# Mutating a nanobody against a Methylovulum transporter

The starting design was a 124-residue nanobody that had no well-defined predicted position on its target, a transporter from Methylovulum (possibly just one domain of it).

Target sequence: MNTSEVNGHNQIKGKIRTIHTRDVLSEIELDTAAGIITSIITTSSLKTLGLAVGQEAVALVKTTQFALAKP

Starting nanobody: QVQLVESGGGLVQAGGSLRLSCAASRRSSILLQMAWFRQAPGKEREFVAKILFLSGSTTYGDSVKGRFTISRDNAEYLVYLQMDSLKPEDTAVYYCAAGETETYEVGEEEFDYWGQGTQVTVSS

Folding the sequences together gives this model.
């Protein structure tokens, strides 16, 4: 594995199920094949991206944030 | 703190029409959904209609589908409930509700702010 792959992002596609907004931060639930994934973004980013319930979206997760465990 | 003000309630004959309005009079929060609920005497409060502000989607209770229409003013936190083909069983206090969460769920727990209610009476 080269160093660029260690710093890459995984892409998880889903549909926005819930948006709960606060003054600075917004919480978004993304319904994916792997289950419900929660993302916290700035409220300004929510507005700039034009996100809404029912839209398709892609969660970006750094490869270094995944861990593997044996059952 | 958000304050919701309902208007447009009153007495109407069966088969008639009425339009309710709800406005957020003071806003320090971002609202993402608004809805109407109603409560007849001796009954639990029931969901009537909801509009989502980001998606624009609308949802209706089964007893009012095809007769009631929820809509909003594009520039404001102002929603309307157009009630057509009114029946005596539509008699209730109608409450406006608003929330900072956009969701398809329609339970009362999904709303953070509630109006005082406006009486709608449908005579036969």
């Amino acid at each position: 594995m080269n160093t660029s792959e260690v710093n890459g992002h995984n892409q998880i596609k889903g549909k926005i199920r819930t948006i709960h907004t606060r003054d600075v931060l917004s919480e978004i639930e993304l319904d994916t094949a792997a289950g419900i994934i929660t993302s916290i973004i700035t409220t300004s980013s929510l507005k700039t991206l034009g996100l809404a319930v029912g839209q398709e979206a892609v969660a970006l997760v750094k490869t270094t944030q995944f861990a593997l465990a044996k059952p | 703190q958000v304050q919701l003000v309902e208007s447009g309630g009153g007495l109407v004959q069966a088969g008639g029409s009425l339009r309710l309005s709800c406005a957020a009079s003071r806003r320090s929060s971002i609202l993402l959904q608004m809805a109407w609920f109603r409560q007849a005497p001796g009954k639990e409060r029931e969901f009537v209609a909801k509009i989502l502000f980001l998606s624009g989607s609308t949802t209706y209770g089964d007893s009012v589908k095809g007769r009631f229409t929820i809509s909003r003013d594009n520039a404001e936190y102002l929603v309307y409930l157009q009630m057509d083909s009114l029946k005596p069983e539509d008699t209730a206090v109608y409450y406006c509700a608003a929330g900072e969460t956009e969701t398809y769920e329609v339970g009362e727990e999904e709303f953070d702010y509630w109006g005082q209610g406006t009486q709608v009476t449908v005579s036969s």

All structures and binding effects described here were computed, not measured. Residues are numbered sequentially along each chain, without an antibody scheme, and mutations always belong to the binder.

## T101F

Thr101, in the binder's CDR3 loop, had no identifiable partner. The model suggested that T101F left affinity lower than before. The variant's position was also uncertain, so contacts could not explain the result.

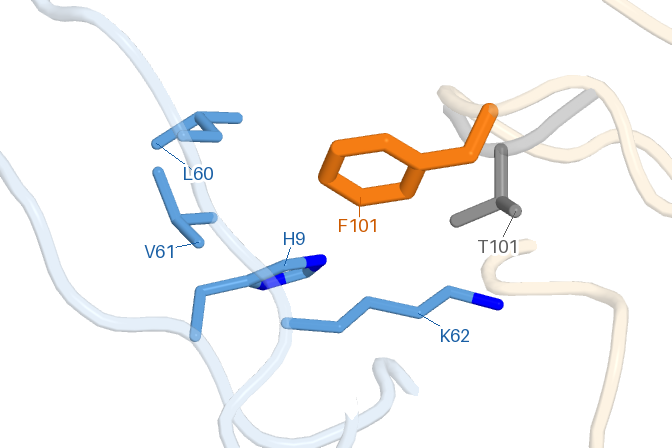
T101F near target His9, Leu60, Val61 and Lys62, with the old binder overlaid on the new pose (old side chain gray, new orange, target residues blue). In every panel, a dashed line is a polar contact in that particular model; the text counts only contacts that most of the models share.

## L54V

Binder Leu54, in CDR2, likewise had no established contacts. Shortening it to valine was predicted to harm binding, and the nanobody remained unsettled.

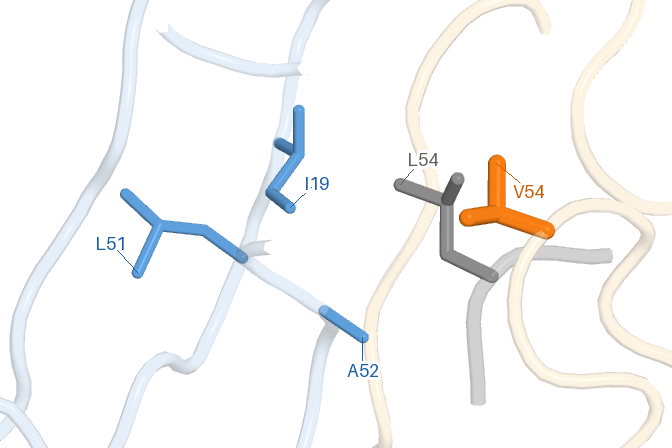
L54V near target Ile19, Leu51 and Ala52.

## L32I

This mutation moved the branch point of Leu32, a CDR1 residue with no defined partners. The variant was expected to bind less tightly than the starting design, and no dependable pose emerged.

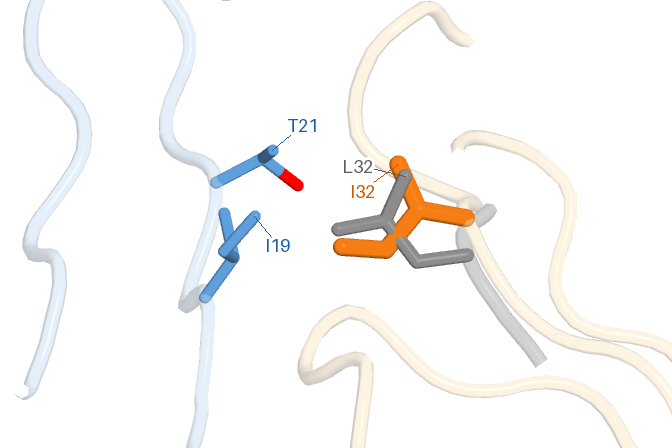
L32I beside target Ile19 and Thr21.

## T101L

Binder Thr101, still unplaced, became leucine. Affinity was estimated to be lower than that of the starting design. Like phenylalanine, this hydrophobic replacement left the pose unresolved.

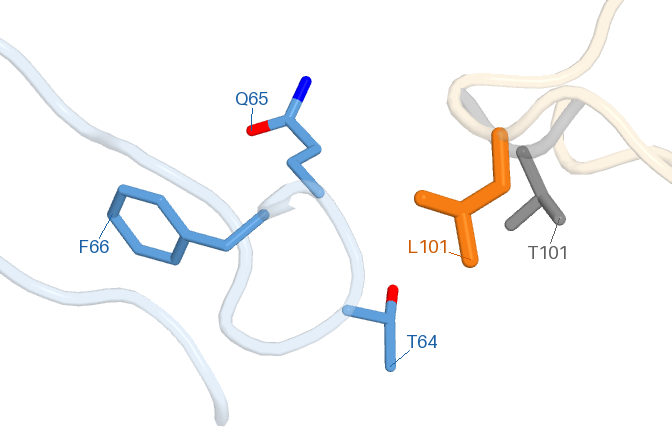
T101L near target Thr64, Gln65 and Phe66, with the old binder overlaid on the new pose.

## L52V

Leu52 in CDR2 had no assignable contacts either. The model suggested that L52V reduced affinity, again without a reliable structure to show why.

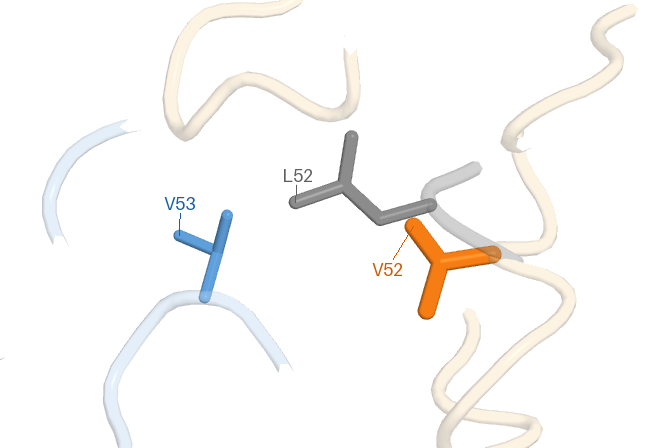
L52V beside target Val53.

## E100R

This mutation reversed the charge of Glu100 in CDR3, whose partners were unknown. For predicted binding, it was highly beneficial, and the variant became the best design so far.

The nanobody now had a defined pose, with Arg100 resting against target His20 and forming a backbone-to-backbone hydrogen bond with target Thr21. Such a bond does not require arginine, and no salt bridge appeared. The gain may have come from the new packing, the removal of a negative charge, or both.

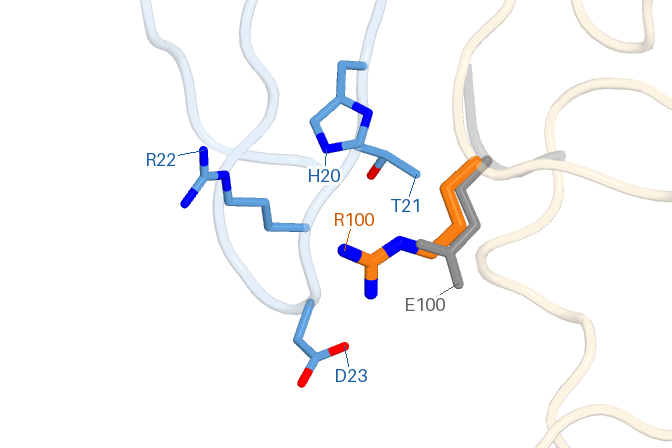
E100R with target His20, Thr21, Arg22 and Asp23.

## L32K

In this pose, binder Leu32 lay against target Ile19 and Thr21. The L32K variant was expected to bind less tightly than the best design so far.

Lysine only grazed target Thr21. Binder Thr101 and Thr103 gained contacts, but Arg100 lost its backbone bond and Leu54 left target Ile19 and Ala52. A charged side chain probably suited the nonpolar surface of Ile19 poorly.

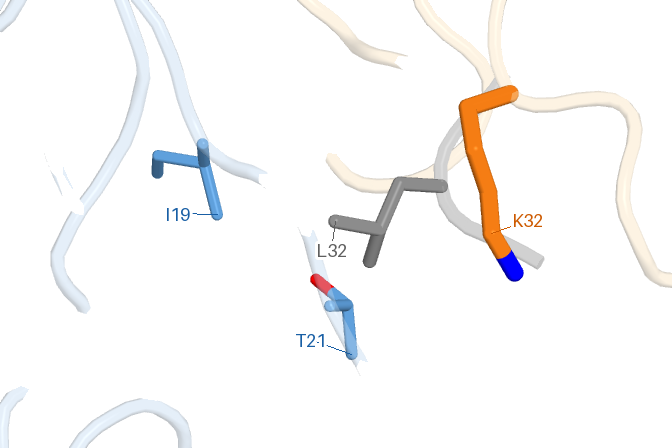
L32K beside target Ile19 and Thr21.

## L32N

The same leucine, packed against target Ile19 and Thr21, became asparagine. Affinity was estimated to be below that of the best design so far.

Asn32 hydrogen-bonded to the target's Ile19 backbone and to Thr21, while binder Thr101 gained packing with target His20. Polar groups must shed water to pair up, so these bonds may not have repaid the lost leucine packing.

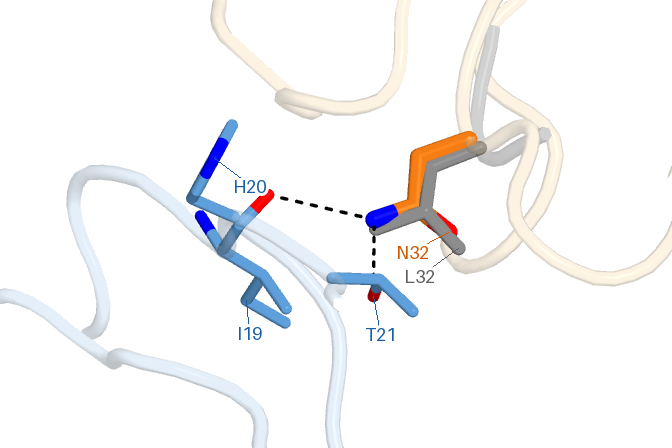
L32N with target Ile19, His20 and Thr21.

## L32G, T103L and Y104P

Binder Leu32 contacted target Ile19 and Thr21. In CDR3, Thr103 brushed target Arg17, Thr18 and Val53, and Tyr104 leaned on that valine. The model suggested that the three mutations left affinity far lower.

The pose became uncertain. Glycine removes a side chain, and proline constrains the backbone and removes its hydrogen-bond donor. Either could have mattered, but this variant did not separate the mutations' effects.

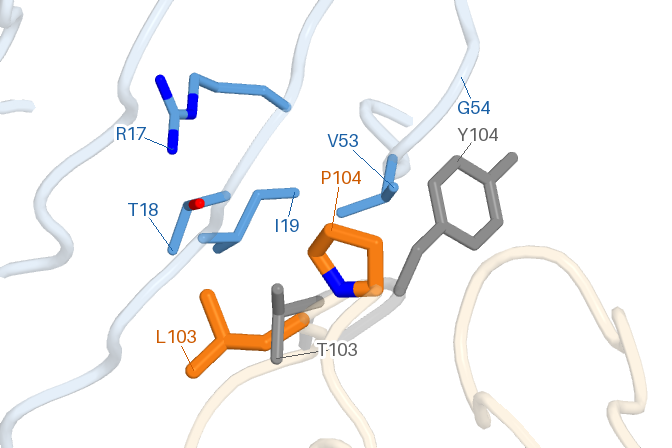
Y104P and T103L overlaid on the earlier pose, near target Arg17, Thr18, Ile19, Val53 and Gly54.

## I30M

Ile30 in CDR1 made only glancing contact with target Thr21 and Asp23. I30M was predicted to benefit binding, and it joined E100R in the best design so far.

Met30 packed against target Thr21 and Lys47. Its longer, unbranched side chain probably reached surface that isoleucine could not.

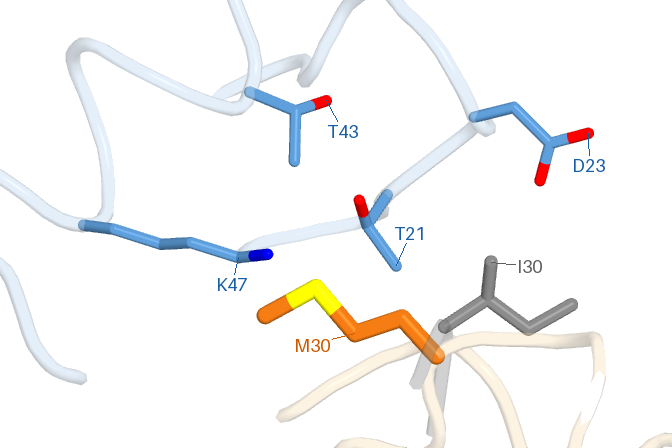
I30M with target Thr21, Asp23, Thr43 and Lys47.

## S55W

Ser55 in CDR2 scarcely reached target Ala52 and Val53. The S55W variant was expected to bind much less tightly than the best design so far. No reliable pose remained, perhaps because the existing arrangement could not accommodate the large ring without other changes.

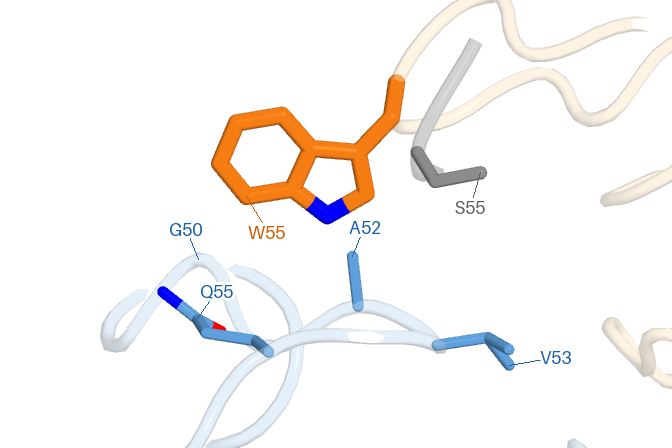
S55W near target Gly50, Ala52, Val53 and Gln55.

## M30R, S55W and T101R

Binder Met30 lay against target Thr21 and Lys47, Ser55 skimmed target Ala52 and Val53, and Thr101 hydrogen-bonded to target His20. The triple variant's affinity was estimated to be close to that of the best design so far, and it was not carried forward.

Arg30 formed a salt bridge with target Asp23, and Arg101 packed against target Thr18 and His20. Trp55 covered target Lys47, Gly50 and Ala52 and hydrogen-bonded to the Leu51 backbone. Binder Thr103 gained contacts, while Leu32 and Leu54 both left target Ile19, so gains and losses may have cancelled. Tryptophan's fit apparently depended on the accompanying mutations.

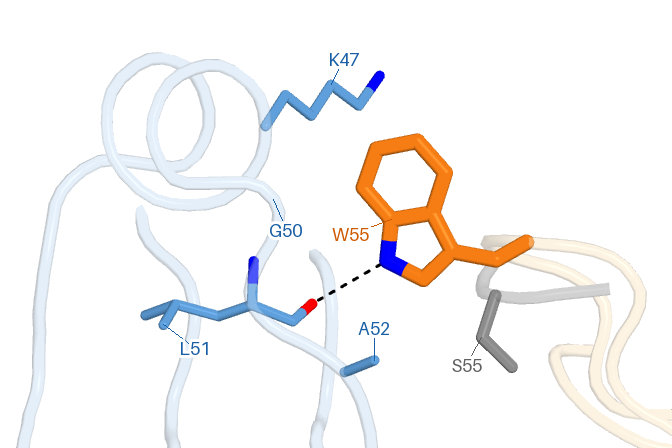
S55W with target Lys47, Gly50, Leu51 and Ala52, with the old binder overlaid on the new pose.

## L32N with Met30 present

Binder Leu32 still rested on target Ile19 and Thr21. In this background, the model suggested that L32N left affinity far lower than before.

Asn32 hydrogen-bonded to target Thr21 but made no contact with Ile19. Binder Met30 traded target Lys47 for Arg22, and Leu54 lost target Leu46. Leucine had perhaps helped position both loops.

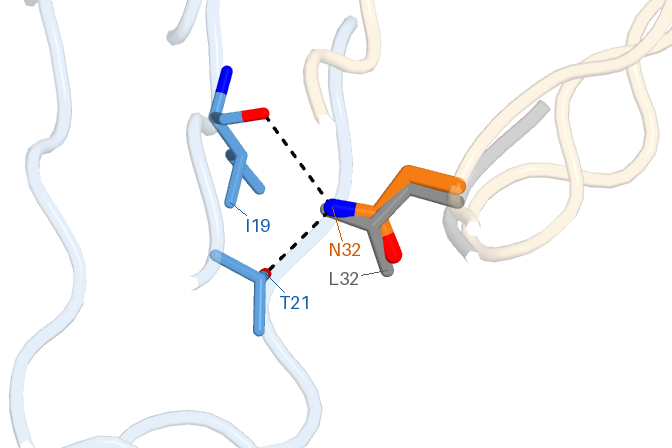
L32N beside target Ile19 and Thr21.

## M30R

Binder Met30, packed against target Thr21 and Lys47, now became arginine on its own. This was predicted to harm binding.

Arg30 touched target Thr21 and Asp23 without forming the earlier salt bridge, and binder Tyr104 lost target Gly54. A nearby opposite charge apparently did not compensate for the packing given up.

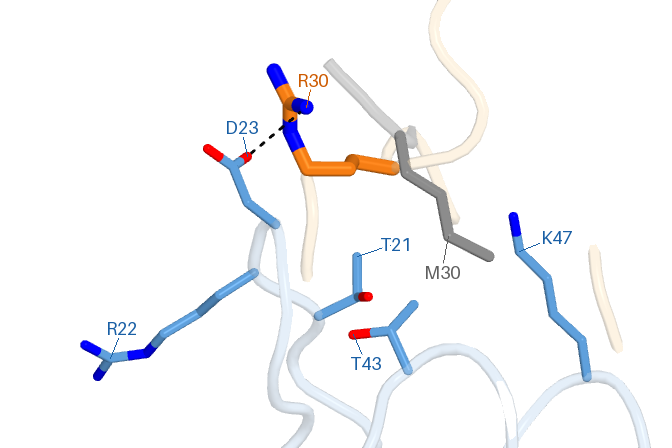
M30R with target Thr21, Arg22, Asp23, Thr43 and Lys47.

## L54I

Binder Leu54 sat on a hydrophobic patch formed by target Ile19, Leu46 and Ala52. The L54I variant was expected to bind far less tightly than the best design so far.

The nanobody lost its defined position. Isoleucine and the valine tried earlier both branch next to the backbone, which suggested that shape mattered here as well as hydrophobicity.

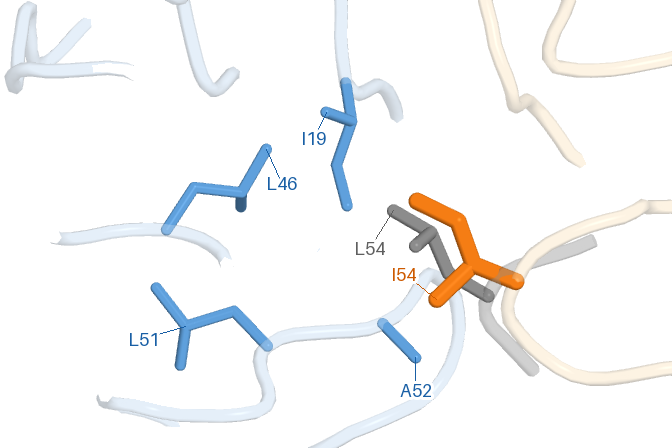
L54I near target Ile19, Leu46, Leu51 and Ala52.

## L32G

This mutation removed the binder side chain lying against target Ile19 and Thr21. Affinity was estimated to be far below that of the best design so far.

Gly32 made no persistent contact. Despite gains at binder Thr101 and Thr103, Met30 lost target Lys47, Leu54 lost target Ala52, and Arg100 lost its backbone bond. Missing packing and added flexibility probably disturbed all three loops.

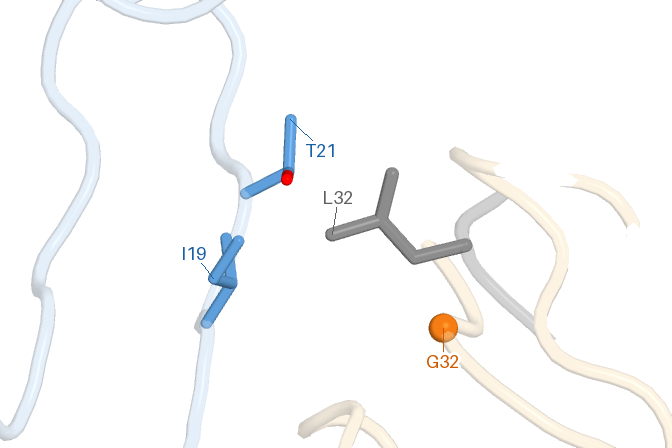
L32G beside target Ile19 and Thr21.

## L32N, S55W and T101R

Beforehand, binder Leu32 packed against target Ile19 and Thr21, Ser55 grazed target Ala52 and Val53, and Thr101 hydrogen-bonded to target His20. The model suggested that the combination raised affinity, and all three mutations were kept.

Asn32 touched target Thr21 and hydrogen-bonded to its backbone. Trp55 again covered target Lys47, Gly50 and Ala52 and bonded to the Leu51 backbone. Arg101 lay along target Thr18 and His20 and formed a salt bridge with Glu29. Binder Glu102, Thr103 and Tyr104 gained contacts, whereas Met30 lost its packing and Leu54 left target Ala52.

L32N and S55W had each been strongly unfavorable alone in this background. Arg101 accompanied both variants that accommodated Trp55 and may have supported an adjusted pose, but T101R was never tested alone, so the credit belonged to the combination.

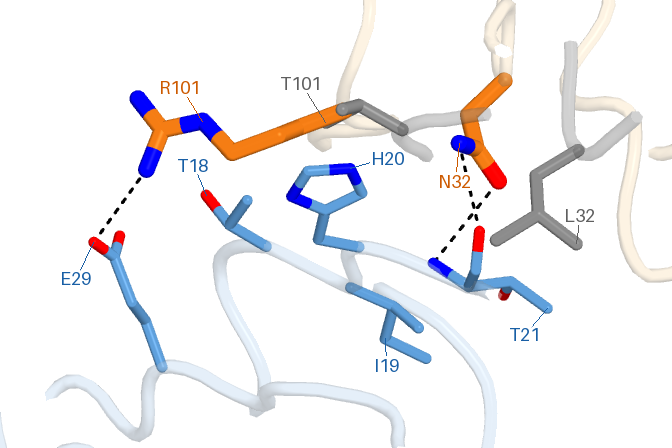
T101R and L32N with target Thr18, Ile19, His20, Thr21 and Glu29.

## The final design

The best design overall carried I30M, L32N, S55W, E100R and T101R. It had a confidently modelled interface and was predicted to bind far better than the starting nanobody.

Final sequence: QVQLVESGGGLVQAGGSLRLSCAASRRSSMLNQMAWFRQAPGKEREFVAKILFLWGSTTYGDSVKGRFTISRDNAEYLVYLQMDSLKPEDTAVYYCAAGRRETYEVGEEEFDYWGQGTQVTVSS

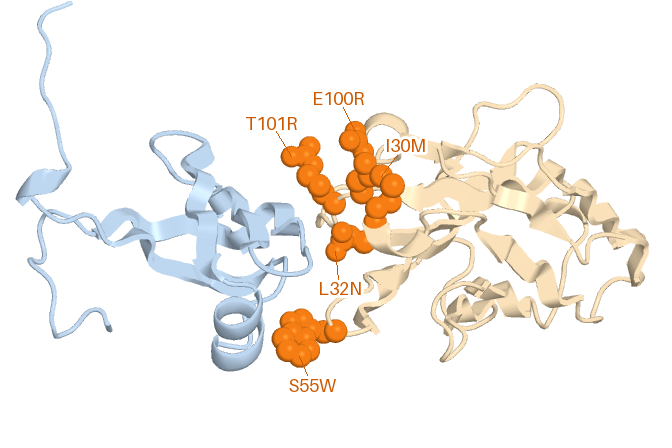
The final complex, with the target pale blue, the binder pale orange and the mutated side chains as orange spheres.

## What this target wants from a binder

The predictions favored a CDR3 running along the target strand from Lys15 to His20. Binder Glu102 and Tyr104 paired their backbones with target Ile19 and Arg17, respectively, and Thr103 also bonded to the Arg17 backbone. The aromatic Tyr104 packed against target Lys15, Ile16, Arg17 and Val53 and hydrogen-bonded to Asp31. Complementary charges surrounded this pairing: binder Glu105 and Glu110 met target Arg17, and binder Arg101 met target Glu29.

In CDR2, the predictions favored Leu52 against target Val53, Leu54 against target Ile19, Leu46 and Lys47, and a broad tryptophan at 55 when accompanied by binder Asn32 and Arg101. Outside that combination, leucine was preferred at 32. Binder Arg100 and Met30 each improved predicted binding when introduced, although neither was among the final pose's main contacts.

The changes to avoid, according to the model, were lone replacements of binder Leu32, lone S55W or M30R, and side chains branched next to the backbone at 52 or 54. Hydrophobic replacements at 101 also fared poorly, though they, like L52V, were tried only before the nanobody had a defined pose.